Nanobody design against ribosome-binding factor A

The target is ribosome-binding factor A from the Patescibacteria group.

Target sequence: MTELRVKRFNELIKIELGKIIFDFLDVKPGVLVTVTRVITAPDLFSAAIFISVYPDSKANETFNKLNRLVYQIQQLLNKKLKVRPVPKIIFKRDINPEEAARVEELLKNINE

Starting nanobody, numbered sequentially along the chain: QVQLQESGGGLVQAGGSLRLSCAASGNFFRIGRMGWYRQAPGKEREFVAGINRFGRPNYADSVKGRFTISRDNAKNTVYLQMNSLKPEDTAVYYCAVLAMPASNPFSFSYYWGQGTQVTVSS

The two are predicted to dock like this:
Amino acid sequence: MTELRVKRFNELIKIELGKIIFDFLDVKPGVLVTVTRVITAPDLFSAAIFISVYPDSKANETFNKLNRLVYQIQQLLNKKLKVRPVPKIIFKRDINPEEAARVEELLKNINE
Amino acid sequence: QVQLQESGGGLVQAGGSLRLSCAASGNFFRIGRMGWYRQAPGKEREFVAGINRFGRPNYADSVKGRFTISRDNAKNTVYLQMNSLKPEDTAVYYCAVLAMPASNPFSFSYYWGQGTQVTVSS
């Protein structure tokens, strides 16, 4: 039950953060940004938000933009969730092998 | 899944005007920033104008004061009003739209139209 509640909470955070990041992050053409997973601490005080960026050469720039917006993103998340406490979000780079393989597969399917 | 259809290009005399349109359609969860890029023969594709989902525009320096970008969120359509056109504005104009596709809404990037030719004669 506790594990199920945390899993549902992680999915809720992922959905709402995905929309907020999409609306406010300045993503440039040629950059793919993916919110891969959310890991909330059991006490609900913090949440790691894992982001992957393709190509990898654009990751530092993207994370700099995310971190400059983190306060604004946090305030919007707080307003949306209405649950107290709302976890403090921390953006982390995700170098997920499965995600890297998925990106490579998508690139193979693009016809120029 | 996300499809973009540009229209409004053509041939115009220097000093004239054109209005470009681009409609986004298909299976998407969310449409974000929309914009225009252009590519002249032998040159790299360059940014022209963009507009976020809240209606805030930005422009390349070369078009400020002459071009106006706008959008209709109900129609998922972006417009580029191009006034005081110069021969240097001649290019293929591409619509670019940031989207959350319905098939993978947590992974977002730009989608491109096929382009519409704008030719400004002197």

All structures and binding outcomes here are computed predictions, not measurements.

Trial 1. The binder mutations are F to Y at position 54 in CDR2 and L to V at position 98 in CDR3. F54 lies against target D23 and F24, and L98 against target F22 and V27. Predicted affinity decreases, so the starting design stays. Y54 makes no lasting contact and the shorter V98 reaches only F22, suggesting that lost hydrophobic packing is the cost.

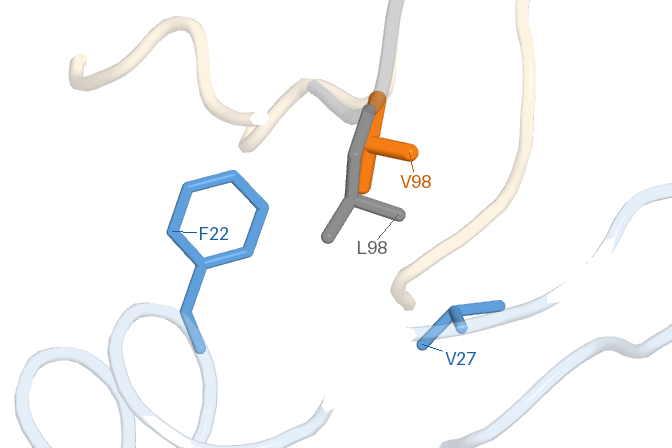
L to V at position 98 beside target F22 and V27, with the old side chain gray, the new one orange and target residues blue. Only one of the repeated predictions is pictured each time, with dashes for its possible hydrogen bonds; the text goes by what most predictions agree on, which may be fewer bonds.

Trial 2. The binder changes I to Y at position 31 in CDR1, which grazes target F22, and L to I at position 98, which contacts target F22 and V27. Predicted affinity decreases sharply, and both are dropped. No reliable binding mode emerges, so contacts cannot explain the result. A bulky tyrosine or a β-branched isoleucine may fit poorly beside F22.

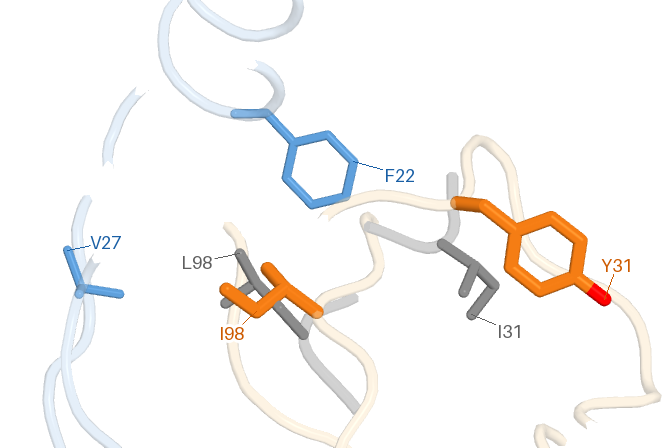
L to I at position 98 and I to Y at position 31, with target F22 and V27.

Trial 3. The mutations are I to L at position 31, at the edge of target F22, and F to Y at position 106 in CDR3. F106 rests on target K14 and I15 and hydrogen-bonds to target V35, backbone to backbone. Predicted affinity is essentially unchanged, so the starting design stays. L31 still only brushes F22, while Y106 retains its predecessor's contacts and also packs against V35.

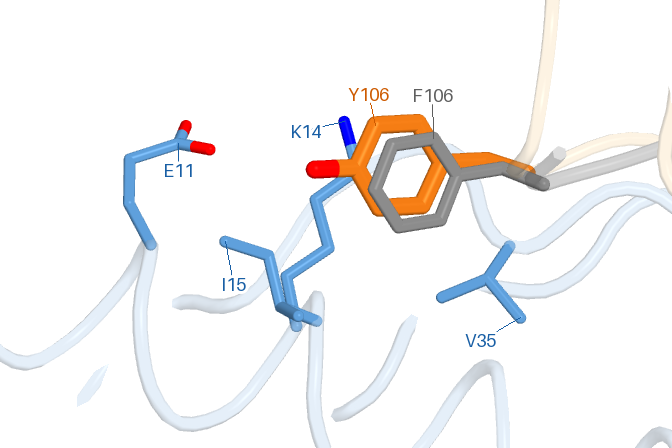
F to Y at position 106, with target E11, K14, I15 and V35.

Trial 4. CDR3 changes S to A at position 107 and S to E at position 109. S107 touches and hydrogen-bonds to target T34, and S109 touches target L32. Predicted affinity increases, making this the best design so far. Both new residues keep the packing, and binder F108 gains target V35. The hydrogen bond disappears, so it seems dispensable, though neither mutation can be credited alone.

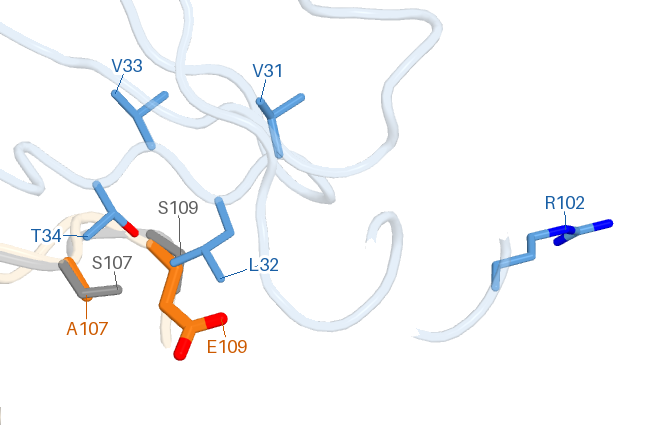
S to A at position 107 and S to E at position 109, with target V31, L32, V33, T34 and R102.

Trial 5. The binder changes F to L at both positions 106 and 108. F106 contacts target K14, I15, G18 and V35, while F108 contacts target G18, I21, F22, V33 and V35. Predicted affinity decreases greatly, and the pair is discarded. Backbone hydrogen bonds to V35 and V33 survive, but L106 loses I15 and G18, L108 loses G18 and V35, and binder F54 disengages. Leucines probably cover this surface less fully than rings.

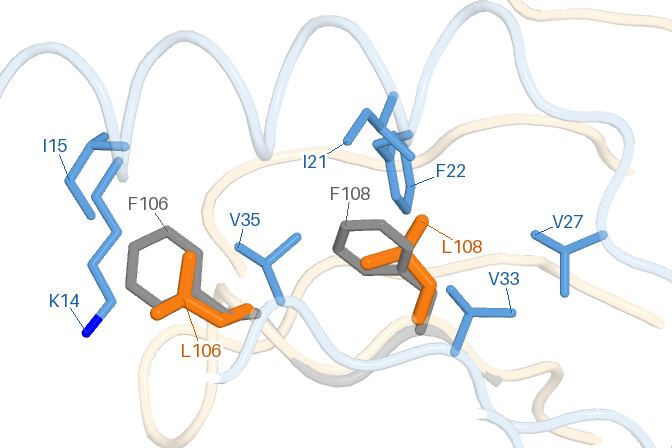
F to L at positions 106 and 108, with target K14, I15, I21, F22, V27, V33 and V35.

Trial 6. The mutations are R to N at position 56 in CDR2, which has no stable target contact, and F to H at position 106, which covers target K14, I15, G18 and V35. Predicted affinity increases, and both join the best design so far. N56 remains unengaged, while H106 keeps K14, I15 and the backbone bond to V35. A smaller, polar ring may suit the neighboring lysine, but the contacts do not clearly explain the gain.

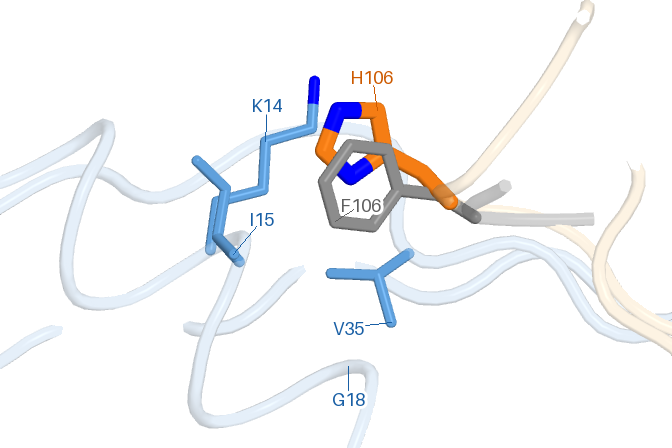
F to H at position 106, with target K14, I15, G18 and V35.

Trial 7. The binder changes R to H at position 30 in CDR1 and R to L at position 53 in CDR2. Both arginines form salt bridges with target D23, and R30 also touches target F22 and the like-charged K19. Predicted affinity decreases steeply, so neither is kept. No dependable pose is found. Removing both partners of D23 at once is a plausible cause.

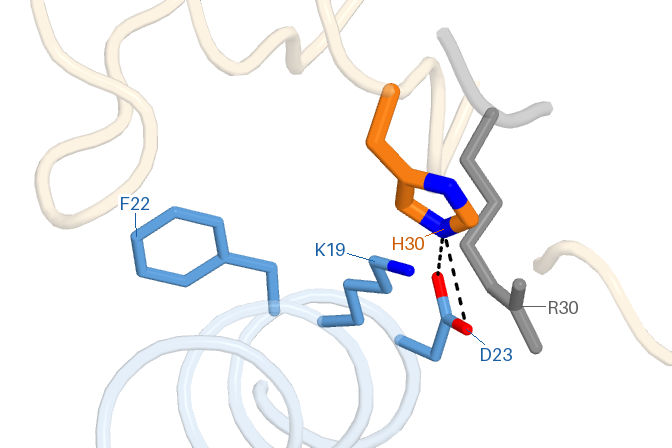
R to H at position 30, with target K19, F22 and D23.

Trial 8. The mutations are H to G at position 106, which contacts target K14 and I15, and A to S at position 107, which contacts target T34. Predicted affinity decreases, and the trial 6 design stays. G106 keeps only the backbone bond to target V35, while S107 restores the hydrogen bond to T34. That bond apparently cannot offset the missing ring.

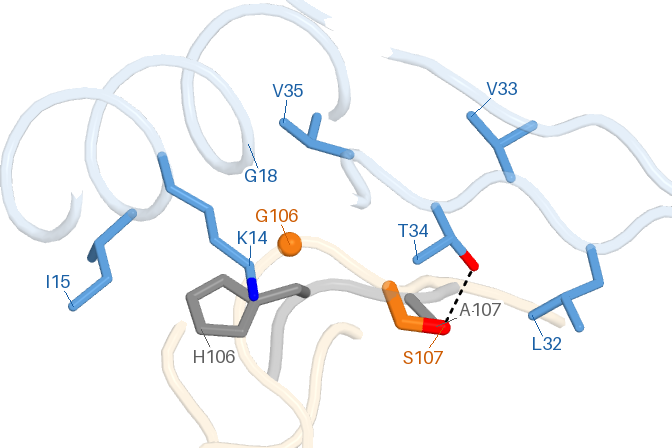
H to G at position 106 and A to S at position 107, with target K14, I15, G18 and L32 through V35.

Trial 9. The binder changes L to V at position 98, against target F22, and A to S at position 107, against target T34. The result is a decrease in predicted affinity, and both are dropped. V98 touches F22 and target V27, and S107 hydrogen-bonds to T34, so lost contacts are not the explanation. Each mutation has also accompanied an earlier decrease, and either could be responsible.

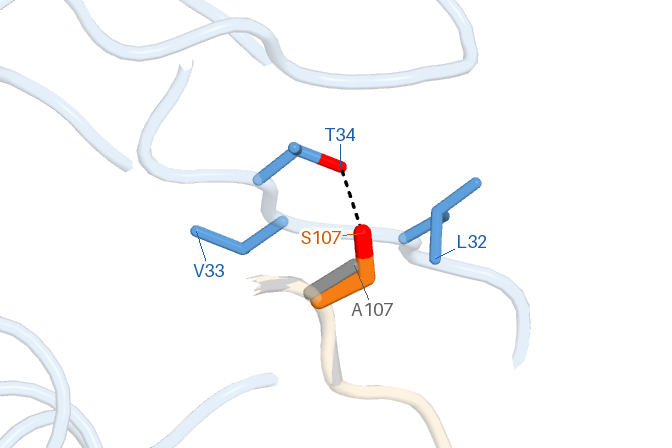
A to S at position 107, with target L32, V33 and T34.

Trial 10. The mutations are F to I at position 54, which touches target F24, and H to Y at position 106, which touches target K14 and I15. Predicted affinity decreases substantially, so neither is adopted. I54 contacts target D23 and F24, and Y106 keeps the histidine's contacts, leaving the drop largely unexplained. Tyrosine seemed comparable to phenylalanine in trial 3, which casts some suspicion on losing the ring at 54.

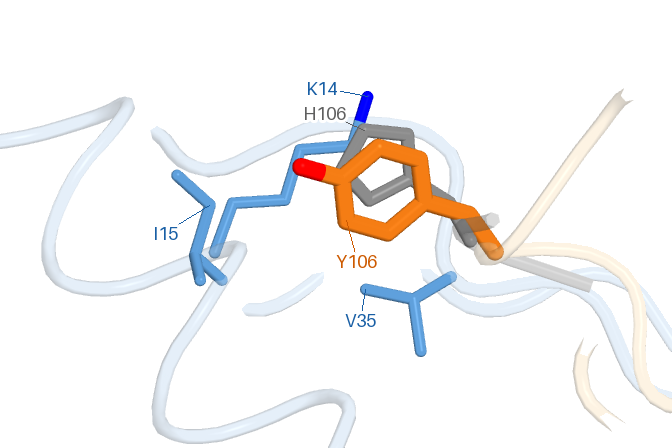
H to Y at position 106, with target K14, I15 and V35.

Trial 11. CDR3 changes M to H at position 100, A to L at position 102 and H to F at position 106. M100 touches target F22, A102 has no steady partner, and H106 touches target K14 and I15. Predicted affinity decreases, and the set is rejected. H100 keeps F22, L102 stays unengaged, and F106 adds packing on target V35. Together with trial 6, this hints that histidine suits 106 better than phenylalanine.

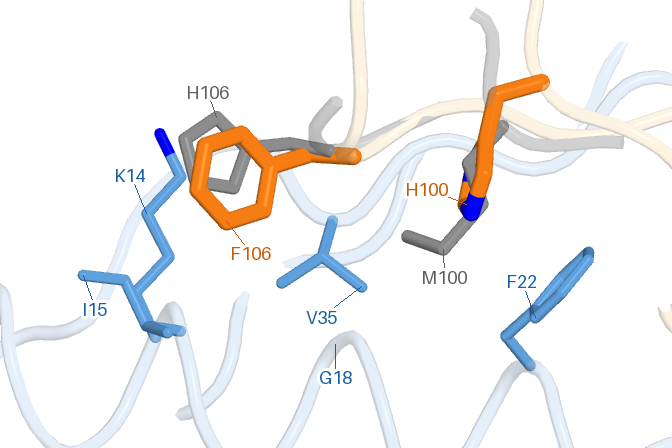
H to F at position 106 and M to H at position 100, with target K14, I15, G18, F22 and V35.

Trial 12. The binder changes R to E at position 30, which contacts target K19, F22 and D23, and L to I at position 98, which contacts target F22. A large decrease in predicted affinity rules the pair out. The model finds no convincing pose. Glutamate might repel D23, but isoleucine at 98 also accompanied the steep drop in trial 2.

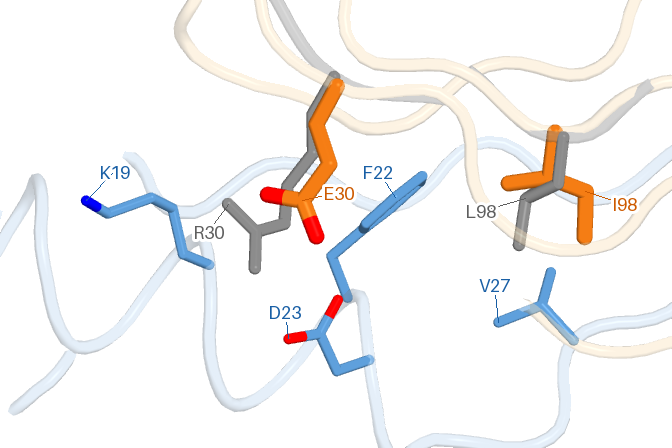
R to E at position 30 and L to I at position 98, overlaid on the earlier design's pose with target K19, F22, D23 and V27.

Trial 13. The mutations are I to S at position 31, marginally touching target F22, and H to R at position 106, on target K14 and I15. Predicted affinity decreases markedly, and both are discarded. The binder shifts, S31 still skims F22, and R106 loses I15 while placing a positive charge beside K14. Repulsion is a likely contributor.

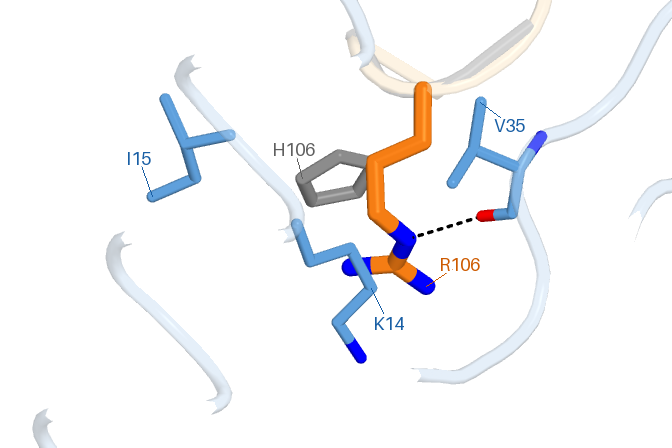
H to R at position 106, with target K14, I15 and V35.

Trial 14. CDR1 changes F to D at position 29, which rests on target K19, and R to Q at position 30, which contacts target K19, F22 and D23. Predicted affinity decreases sharply, leaving the trial 6 design in place. D29 forms no lasting contact, despite its charge being opposite to that of K19, and Q30 keeps only F22. The loop may be losing contacts with nothing to compensate.

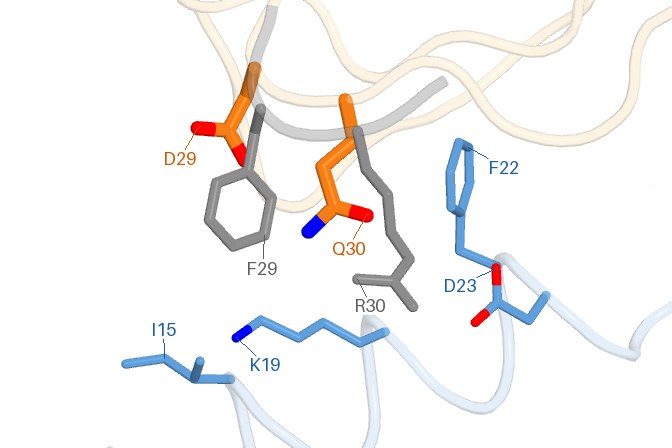
R to Q at position 30 and F to D at position 29, with target I15, K19, F22 and D23.

Trial 15. The binder changes R to P at position 30, M to H at position 100 and P to H at position 101. R30 bridges to target D23 and touches target K19 and F22, M100 touches F22, and P101 has no regular partner. Predicted affinity increases, giving a new best design so far. P30 only grazes F22, H100 keeps F22, and H101 reaches target L32. The R30 salt bridge thus appears expendable here, where binder R53 still pairs with D23. The new L32 contact, relief of repulsion with K19 or a stiffer CDR1 could each contribute.

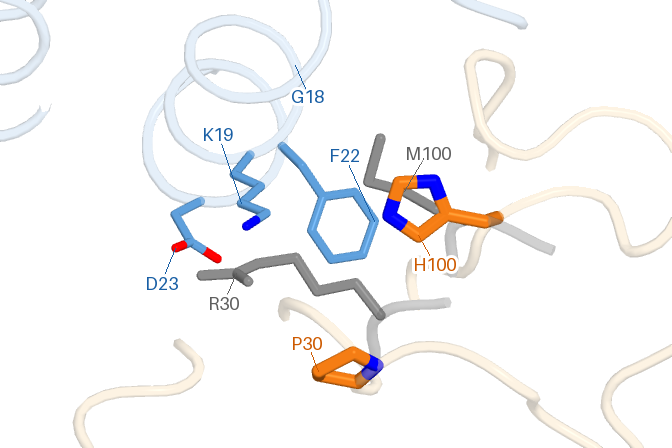
R to P at position 30 and M to H at position 100, with target G18, K19, F22 and D23.

Trial 16. The mutations are F to Q at position 54, against target D23 and F24, and Y to V at position 110 in CDR3, against target V27, K28 and P29. Predicted affinity decreases greatly, so neither is retained. No trustworthy pose remains, possibly because aromatic packing is removed from separate patches at once.

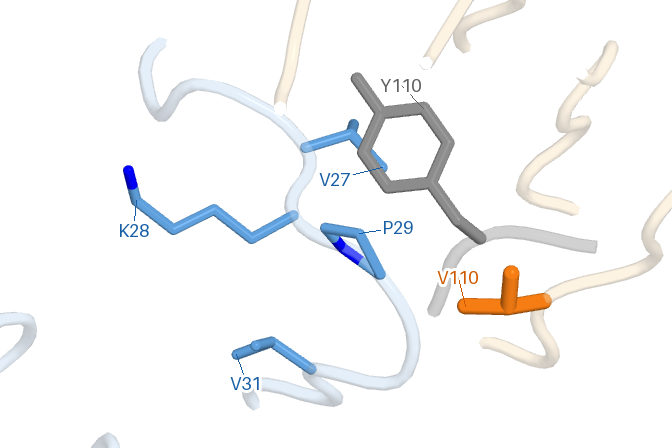
Y to V at position 110, with target V27, K28, P29 and V31.

Trial 17. The binder changes H to N at position 106, which touches target K14 and bonds to the backbone of target V35, and Y to P at position 110, which covers target V27, K28 and P29. Predicted affinity decreases steeply, and the pair is dropped. The binding mode is unresolved. Both aromatic rings are gone, and proline may distort the CDR3 segment that pairs with the target's strand.

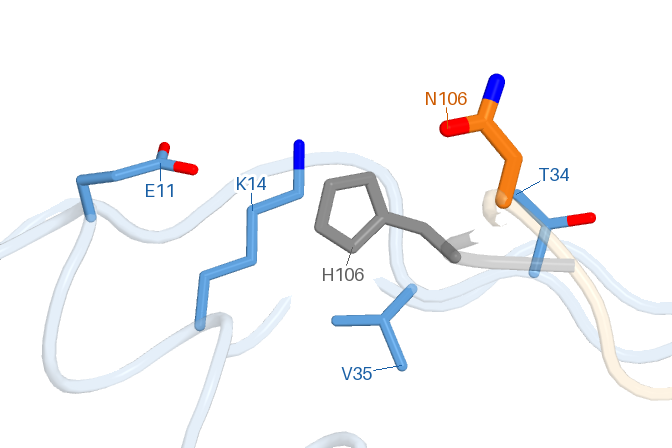
H to N at position 106, overlaid on the earlier design's pose with target E11, K14, T34 and V35.

The best design overall comes from trial 15 and carries the mutations of trials 4, 6 and 15. Its predicted affinity is far above that of the start, and its interface is modelled with confidence.

Final sequence: QVQLQESGGGLVQAGGSLRLSCAASGNFFPIGRMGWYRQAPGKEREFVAGINRFGNPNYADSVKGRFTISRDNAKNTVYLQMNSLKPEDTAVYYCAVLAHHASNPHAFEYYWGQGTQVTVSS

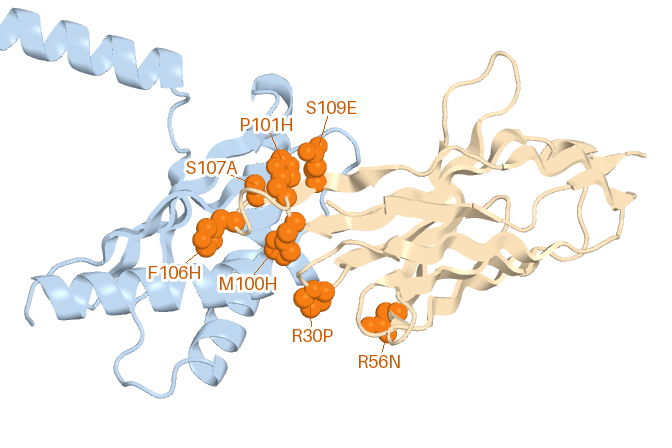
The final complex, with the target pale blue, the binder pale orange and side chains that differ from the start as orange spheres.

The predictions favor a CDR3 that pairs with the target's strand, through backbone hydrogen bonds from binder 106 to target V35 and from binder 108 to target V33. They favor histidine at 106 beside target K14, phenylalanine at 108 on target I21, F22, V27 and V33, and alanine at 107 over target T34. Binder E109 and H101 meet target L32, while L98 and H100 cover target F22. Binder Y110 spans the target loop from V27 to P29, with framework Y37 and W112 also on P29. In CDR2, the favored residues are arginine at 53 for target D23 and phenylalanine at 54 for target F24.

The predictions disfavor β-branched residues at binder 98, arginine at 106, serine at 107, and losing the rings at 54, 106, 108 or 110. At binder 30, proline is the only tested replacement to accompany a gain. Every trial combines mutations, so each single-position preference remains an inference.